Reshaping a minibinder against a response regulator receiver domain

The target was a response regulator receiver from Verrucomicrobiota, possibly a single domain of a larger protein. Receivers of this kind typically relay signals in bacterial two-component systems. The binder was a helical miniprotein of 78 residues.

Target sequence: MAKILIADDEESVLEVVKRILAVDGHEVIEARDGEEAIRKIRTEKPAVALIDLFMPRKEGLETIMQLRKTCPELKIIAVSGGNPTHGMSFLEMATRLGAHRTMAKPFSMEDLRSTIAELLAEGA

Starting binder sequence: SQREYERLVRFFARQMKKSPEVRSLAVGFGLGLPPDEDPYAGASDEEIEEAALHVALAALTGENKEFVDRFIDALAKA

The two are predicted to dock like this:
């Protein structure tokens, strides 16, 4: 039903996300680093972007900050595999810096689908 | 992890170079200066890197939570 971008350098993550989002008929746009993500967001204008925080070339946190300034209508889900247990996690930092939702890896099919549906309803 | 720490240090250092307000908070924290000191005009790359190391460590360990919160808020505004 919508264009969704996924920025992650792990091919297995990209494939899983594509399969999950195909259930709801979403068009998936892939990016393997933050620079590619920003370029594709500008041209494809997706409704939602999943941004992995540990991509090469351009940090996920910096990518989120840039997108919040340049693409304010874009809904952002920050994604991360590991979190420190003692202090502020990278997902917490992402929220403070403008991500609309966060998801820890591994994420469930139901959680991803419902989070995207909530964000799309907010943008309507 | 050590790679996550190094990435966070580079991210913070880059933001400090872009914003005098963020830089001033970080350098003051790392040097023990009050948070509302004047912007550190002419702060060296070495001072910025040292401040970034301290803030990243504080953020990941949970030490000095009040300062870390203010730093992240300033970063979000920059």

The site on the target combined helical residues, including Leu61, Glu62, Met65, Phe90, Met93, Arg96 and Leu97, with loop residues such as Phe54, Glu59, Gly87 and Met88. The binder met this mixture of oily and charged groups with its first, third and fourth helices.

All structures and binding effects described here were computed, and none was measured. Each mutant was built on the best design so far, called the template, and compared with it. Substitutions always refer to the binder.

The first mutant was p.Phe11Tyr, in helix 1, where the phenylalanine rested against the target's Leu61, Glu62, Met65 and Leu97. The predicted effect on binding was strongly negative, and the starting design remained the template. The mutant could not be placed on the target with confidence. Tyrosine adds only a hydroxyl, but in mostly oily surroundings that group may have lacked room or a hydrogen-bonding partner.

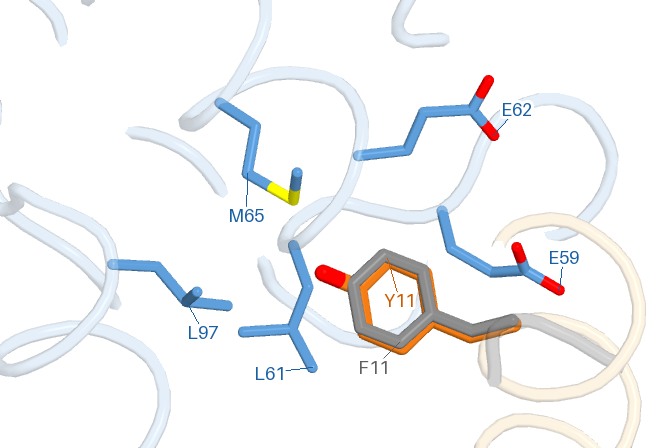
Close-up of p.Phe11Tyr, with the old side chain in gray, the new one in orange, and target residues including Leu61, Met65 and Leu97 in blue. Each close-up shows one of several predicted models, with close polar atoms joined by dashes; the discussion ignores those that don't recur across predictions.

Next came p.Thr61Ser/p.Ile72Phe. The binder's Thr61, in helix 3, grazed the target's His86 and Gly87, while Ile72, in helix 4, lay against the target's Met88 and Arg96. According to the model, the pair likely enhanced binding, and it became the template. Ser61 stayed as marginal as threonine, whereas Phe72 kept the old contacts and also reached the target's Met93 and Leu97. A larger ring covering more hydrophobic surface is a plausible explanation, although neither substitution was tried alone.

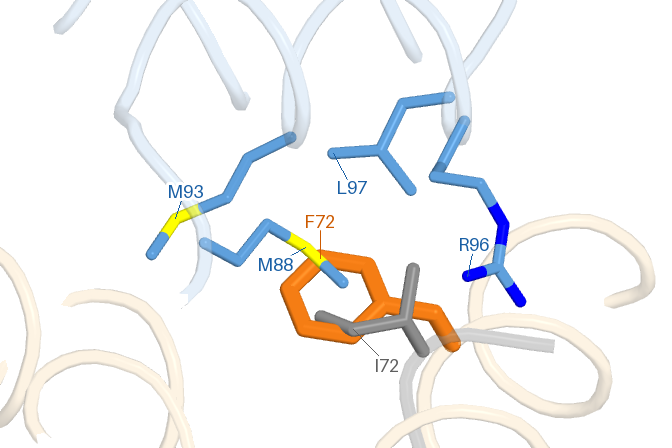
Close-up of p.Ile72Phe with the target's Met88, Met93, Arg96 and Leu97.

In p.Glu4Ile/p.Asp69Gln, two acidic residues were replaced. Glu4, in helix 1, touched the target's Phe54 and Phe90 and hydrogen-bonded to its Asn83. Asp69, in helix 4, held the target's Arg96 through a salt bridge and a backbone hydrogen bond. With both substitutions introduced, predicted affinity fell, and they were dropped. Ile4 kept the aromatic neighbors but lost the hydrogen bond, and Gln69 only brushed Arg96. The lost polar contacts may have outweighed a new salt bridge between the binder's Arg7 and the target's Glu59.

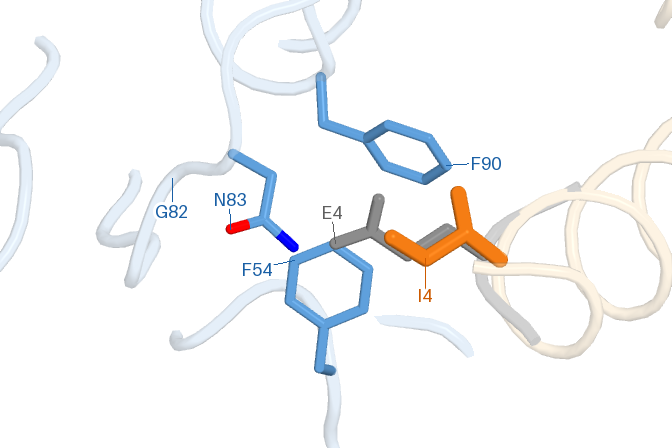
Close-up of p.Glu4Ile with the target's Phe54, Asn83 and Phe90.

The p.Ala59Val mutant altered a helix 3 residue whose backbone was hydrogen-bonded to that of the target's Met88. Set against the template, it proved superior in predicted binding and was carried forward. Valine preserved the bond and added packing against the target's Met93, while the binder's Arg7 gained a salt bridge to the target's Glu59. The extra methyl groups probably filled space that alanine had left open.

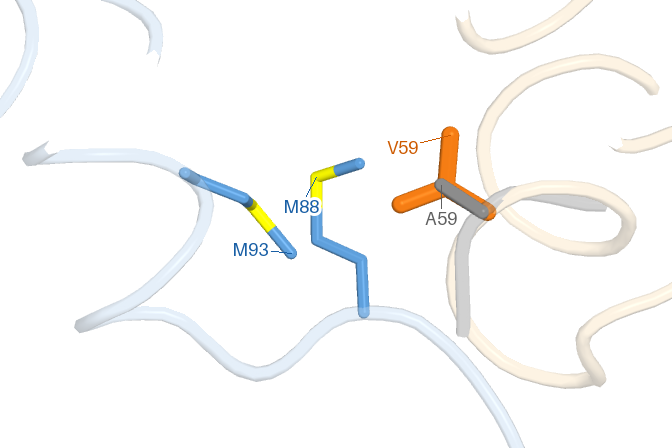
Close-up of p.Ala59Val with the target's Met88 and Met93.

Four positions changed in p.Arg7Lys/p.Leu8Ser/p.Phe11Glu/p.Asp73Glu. In helix 1, Arg7 touched the target's Phe54, bonded to its Met55 backbone and paired with its Glu59. Leu8 lay on the target's Phe90 and Met93, and Phe11 on the patch around Leu61. In helix 4, Asp73 formed a salt bridge with the target's Arg96. Applied to the template, the set heavily disfavored predicted binding and was discarded. No reliable pose emerged. Making positions 8 and 11 polar probably stripped away hydrophobic packing and put an acid near the target's Glu62, though the individual effects could not be separated.

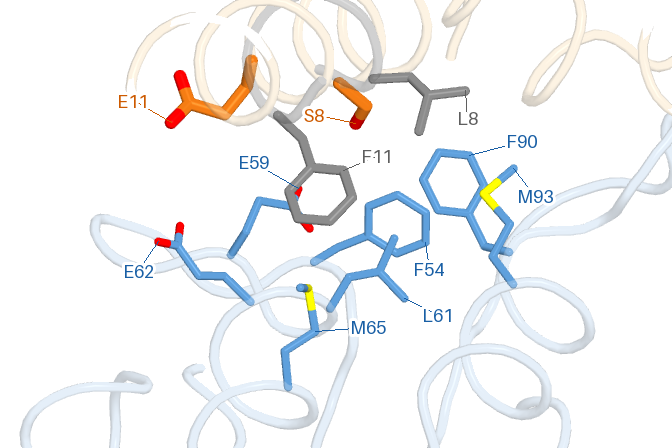
Close-up of p.Phe11Glu and p.Leu8Ser, laid onto the earlier design's pose, with target residues including Leu61, Glu62, Phe90 and Met93.

Then p.Glu4Asn replaced the glutamate lying against the target's Phe54 and Phe90. In short, predicted binding moved in neither direction, and the template stayed. Asn4 touched the same rings, although the binder's Arg7 lost its bond to the target's Met55 backbone. Position 4 apparently did not need a negative charge.

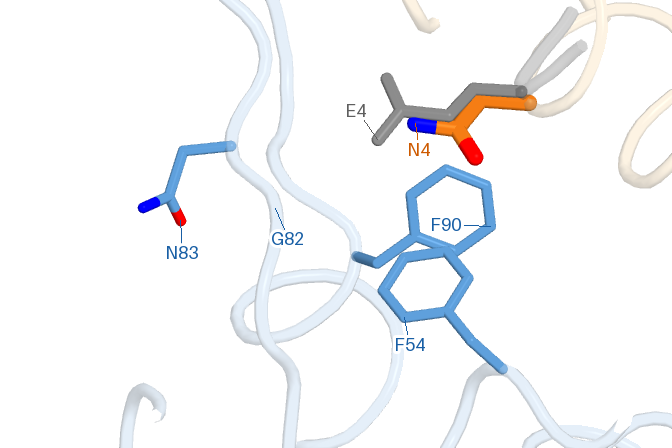
Close-up of p.Glu4Asn with the target's Phe54, Asn83 and Phe90.

The next mutant was p.Phe11Arg/p.Arg14Glu/p.Leu60Tyr/p.Asp73Glu. Besides Phe11 on its oily patch and Asp73 at the target's Arg96, it involved Arg14 in helix 1, which paired with the target's Glu62, and Leu60 in helix 3, which bonded backbone to backbone with the target's Gly87. The modelled effect on binding was severely negative, so none was kept. The complex had no trustworthy arrangement. A charge in the oily patch and an acid facing Glu62 are both plausible causes, but no single substitution could be blamed.

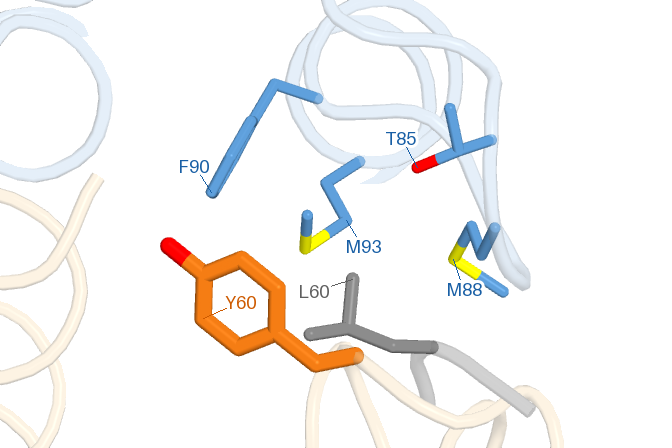
Close-up of p.Leu60Tyr with the target's Thr85, Met88, Phe90 and Met93.

With p.Arg7Tyr, a ring replaced the arginine that contacted the target's Phe54, Met55 and Glu59. The model suggested that this likely had no effect on binding, and the template was unchanged. Yet Tyr7 hydrogen-bonded to the target backbone at Leu53, Gly60 and Leu61, and packed against its Leu53, Phe54, Glu59, Leu61 and Phe90. The binder's Arg10 took over the salt bridge to Glu59. One useful set of interactions seems to have been traded for another of similar worth.

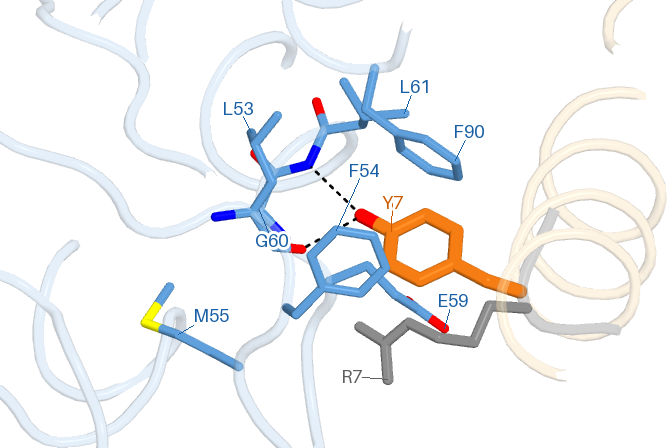
Close-up of p.Arg7Tyr with target residues including Leu53, Phe54, Glu59, Gly60 and Leu61.

The p.Ser61Gln substitution lengthened a binder side chain that only skimmed the target's His86 and Gly87. With glutamine in place, predicted affinity held steady, and serine was retained. Gln61 made equally faint contact, suggesting a position at the edge of the interface.

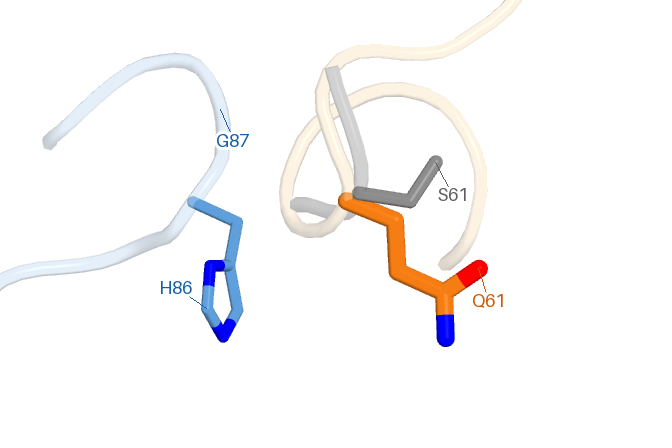
Close-up of p.Ser61Gln with the target's His86 and Gly87.

In p.Arg7His/p.Val59Ile, the old arginine engaged the target's Phe54, Met55 and Glu59, and the old valine its Met88 and Met93. Compared with the template, this mutant was far inferior in predicted binding and was set aside. His7 kept only the packing on Phe54, while Ile59 made the same contacts as valine. Histidine, shorter and mostly uncharged, supplied neither arginine's polar contacts nor tyrosine's alternatives, which may explain the drop. Crowding by isoleucine could not be excluded.

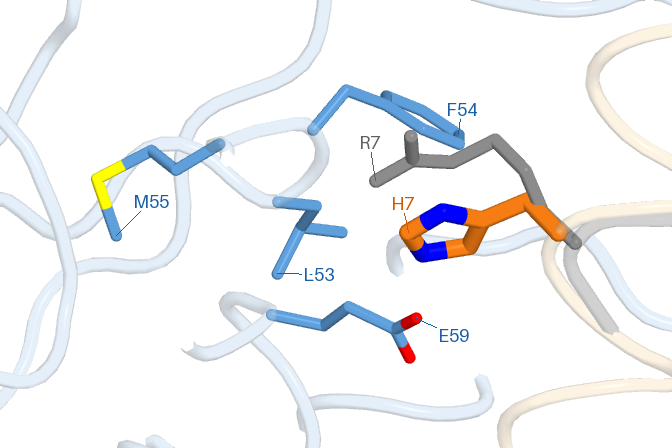
Close-up of p.Arg7His with the target's Leu53, Phe54, Met55 and Glu59.

The p.Glu4Leu/p.Phe72Val mutant changed the glutamate beside the target's Phe54 and Phe90, and the ring spanning its Met88, Met93, Arg96 and Leu97. On this template, the pair sharply disfavored computed binding and was not adopted. Leu4 kept the contacts of glutamate, but Val72 fell short of Met93 and Leu97. The binder's Leu75 also lost Leu97, although its Phe12 now touched Met93. This fitted the idea that position 72 benefits from bulk, with the caveat that Leu4 may have contributed.

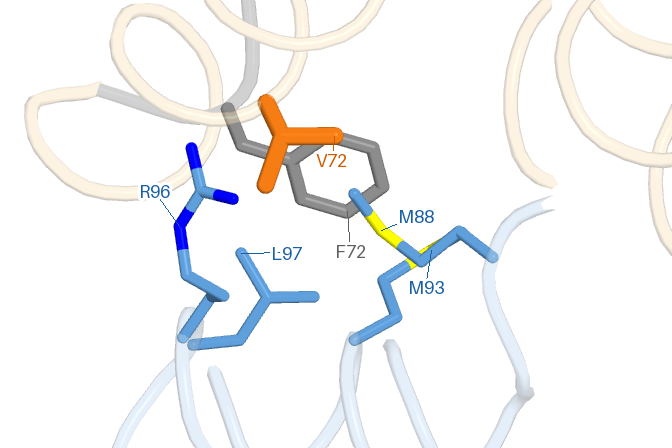
Close-up of p.Phe72Val with the target's Met88, Met93, Arg96 and Leu97.

Next was p.Leu60Ala/p.Asp69Met, affecting the residue bonded to the target's Gly87 backbone and the aspartate holding its Arg96. The direction of predicted binding was steeply downward, and the template stood. Ala60 retained the backbone bond, but Met69 scarcely reached Arg96, and the binder's Asp73 lost its salt bridge to that arginine too. As with Gln69, removing the charge probably loosened this side of the interface, though the loss of leucine's bulk may also have mattered.

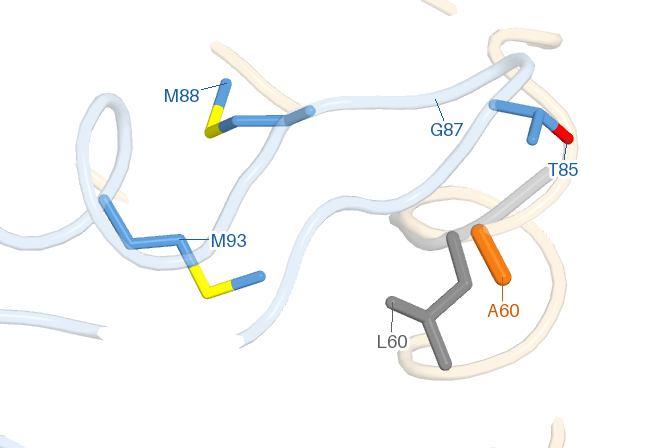
Close-up of p.Leu60Ala with the target's Thr85, Gly87, Met88 and Met93.

In p.Glu4Asn/p.Val68Thr, the glutamate on the target's Phe54 and Phe90 was changed along with a helix 4 valine that had only glancing contact with its Met88. The predicted effect on binding was neutral, and neither was carried forward. Both new residues contacted the target much as the old ones had. The binder's Leu60 gained a backbone bond to the target's His86, while its Val59 lost the packing on Met93, shifts that may have offset each other.

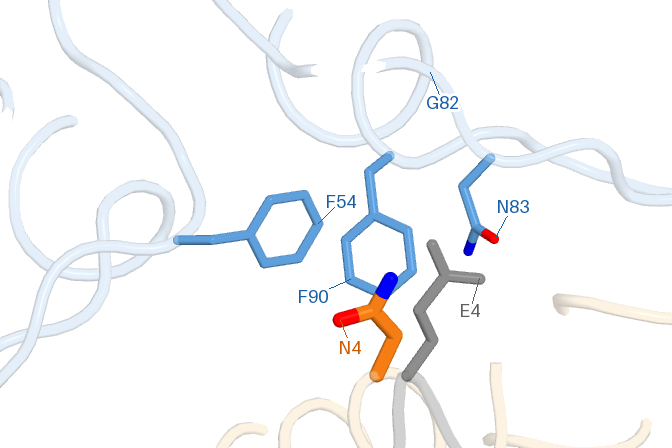
Close-up of p.Glu4Asn with the target's Phe54, Gly82, Asn83 and Phe90.

The p.Phe11Leu mutant removed the ring that lay against the target's Glu59, Leu61, Glu62, Met65 and Leu97. Going by the model, binding was likely unaffected, and phenylalanine stayed. Leu11 packed only against Leu61 and Glu62. That smaller footprint carried no clear penalty, suggesting that nonpolar character mattered more here than aromaticity.

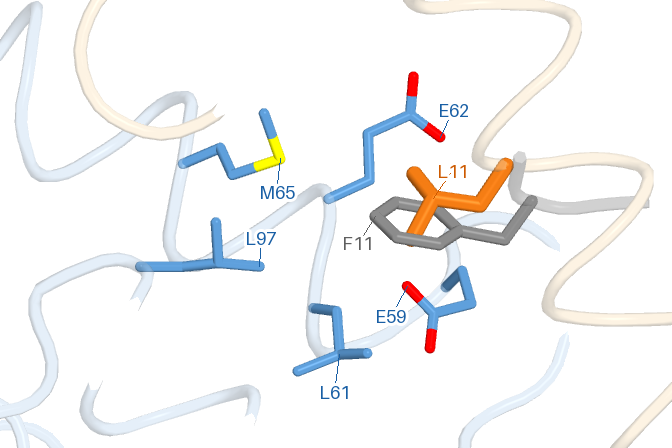
Close-up of p.Phe11Leu with the target's Glu59, Leu61, Glu62, Met65 and Leu97.

Then came p.Glu4Asn/p.Arg7Tyr/p.Leu57Arg/p.Lys77Ala. Glu4 touched the target's Phe54 and Phe90, and Arg7 its Phe54, Met55 and Glu59. Leu57, in helix 3, had no lasting target contact, and Lys77, in helix 4, just brushed the target's Lys69. With all four introduced, predicted affinity rose, and this mutant became the template. Asn4 touched Phe90, and Tyr7 again spread across the target from Leu53 to Phe90, bonding to the Leu53 and Gly60 backbone. Neither Arg57 nor Ala77 made steady contact. Removing a positive charge near the target's Lys69 might have helped, but Asn4 and Tyr7 had each been neutral alone, and the contacts did not account for the gain.

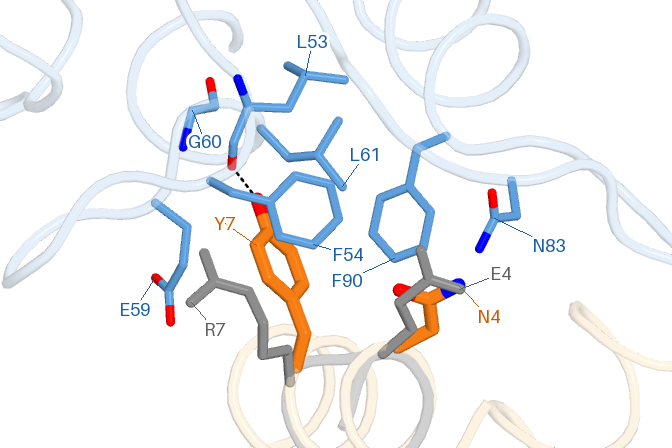
Close-up of p.Arg7Tyr and p.Glu4Asn with target residues including Leu53, Phe54, Gly60, Leu61 and Phe90.

On this new template, p.Phe11Tyr again replaced the ring resting on the target's Leu61, Glu62, Met65 and Leu97. The mutant's predicted binding was inferior to the template's, so phenylalanine was kept. This time a pose held, with Tyr11 touching Leu61, Glu62 and Met65 but not Leu97, and the binder's Arg10 pairing with the target's Glu59. Leucine had given up Leu97 without penalty, so the hydroxyl itself was the likelier problem.

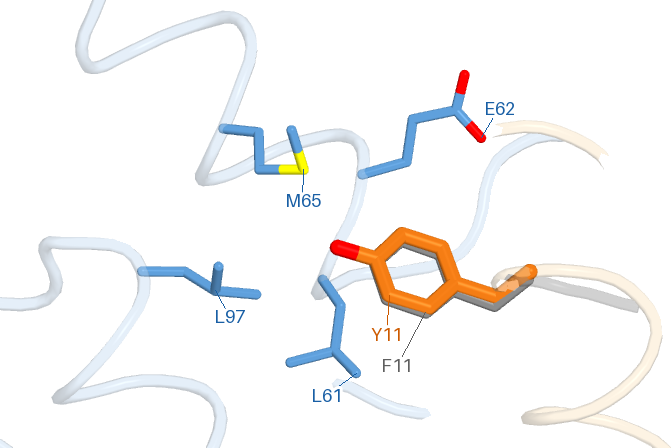
Close-up of p.Phe11Tyr with the target's Leu61, Glu62, Met65 and Leu97.

The best design overall was p.Glu4Asn/p.Arg7Tyr/p.Leu57Arg/p.Ala59Val/p.Thr61Ser/p.Ile72Phe/p.Lys77Ala. It was predicted to bind far better than the starting design, with a confidently modelled interface.

Final binder sequence: SQRNYEYLVRFFARQMKKSPEVRSLAVGFGLGLPPDEDPYAGASDEEIEEAALHVARAVLSGENKEFVDRFFDALAAA

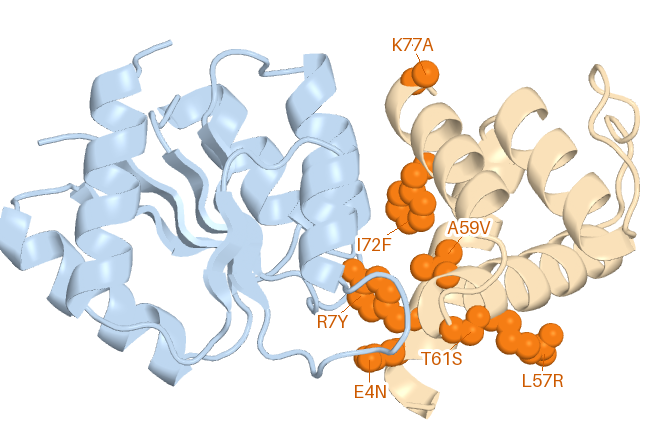
The whole final complex, with the target in pale blue, the binder in pale orange, and side chains that differ from the start as orange spheres.

Against this target, the predictions favored a hydrophobic center. That meant phenylalanine or leucine at binder position 11 against the target's Leu61, and valine at 59 against its Met93, the only gain traced to a single substitution. The best design also had Leu8 on the target's Phe90 and Met93, and a large ring at 72 reaching its Met93 and Leu97. Binder position 7 suited a long side chain able to both pack and bond to the target backbone, either arginine or tyrosine.

Around that center, the favored designs kept complementary charges: the binder's Asp69 and Asp73 at the target's Arg96, and its Arg14 and Lys18 at the target's Glu62. Binder residues 59 and 60 held the target's Met88 and Gly87 backbone, while positions 4, 61 and 68 tolerated the polar replacements tried. The clearest thing to avoid was a hydroxyl at position 11. On weaker evidence, from combined substitutions, the predictions also disfavored a charge at 11, serine at 8, histidine at 7, an acid at 14, a neutral residue at 69 and a small one at 72.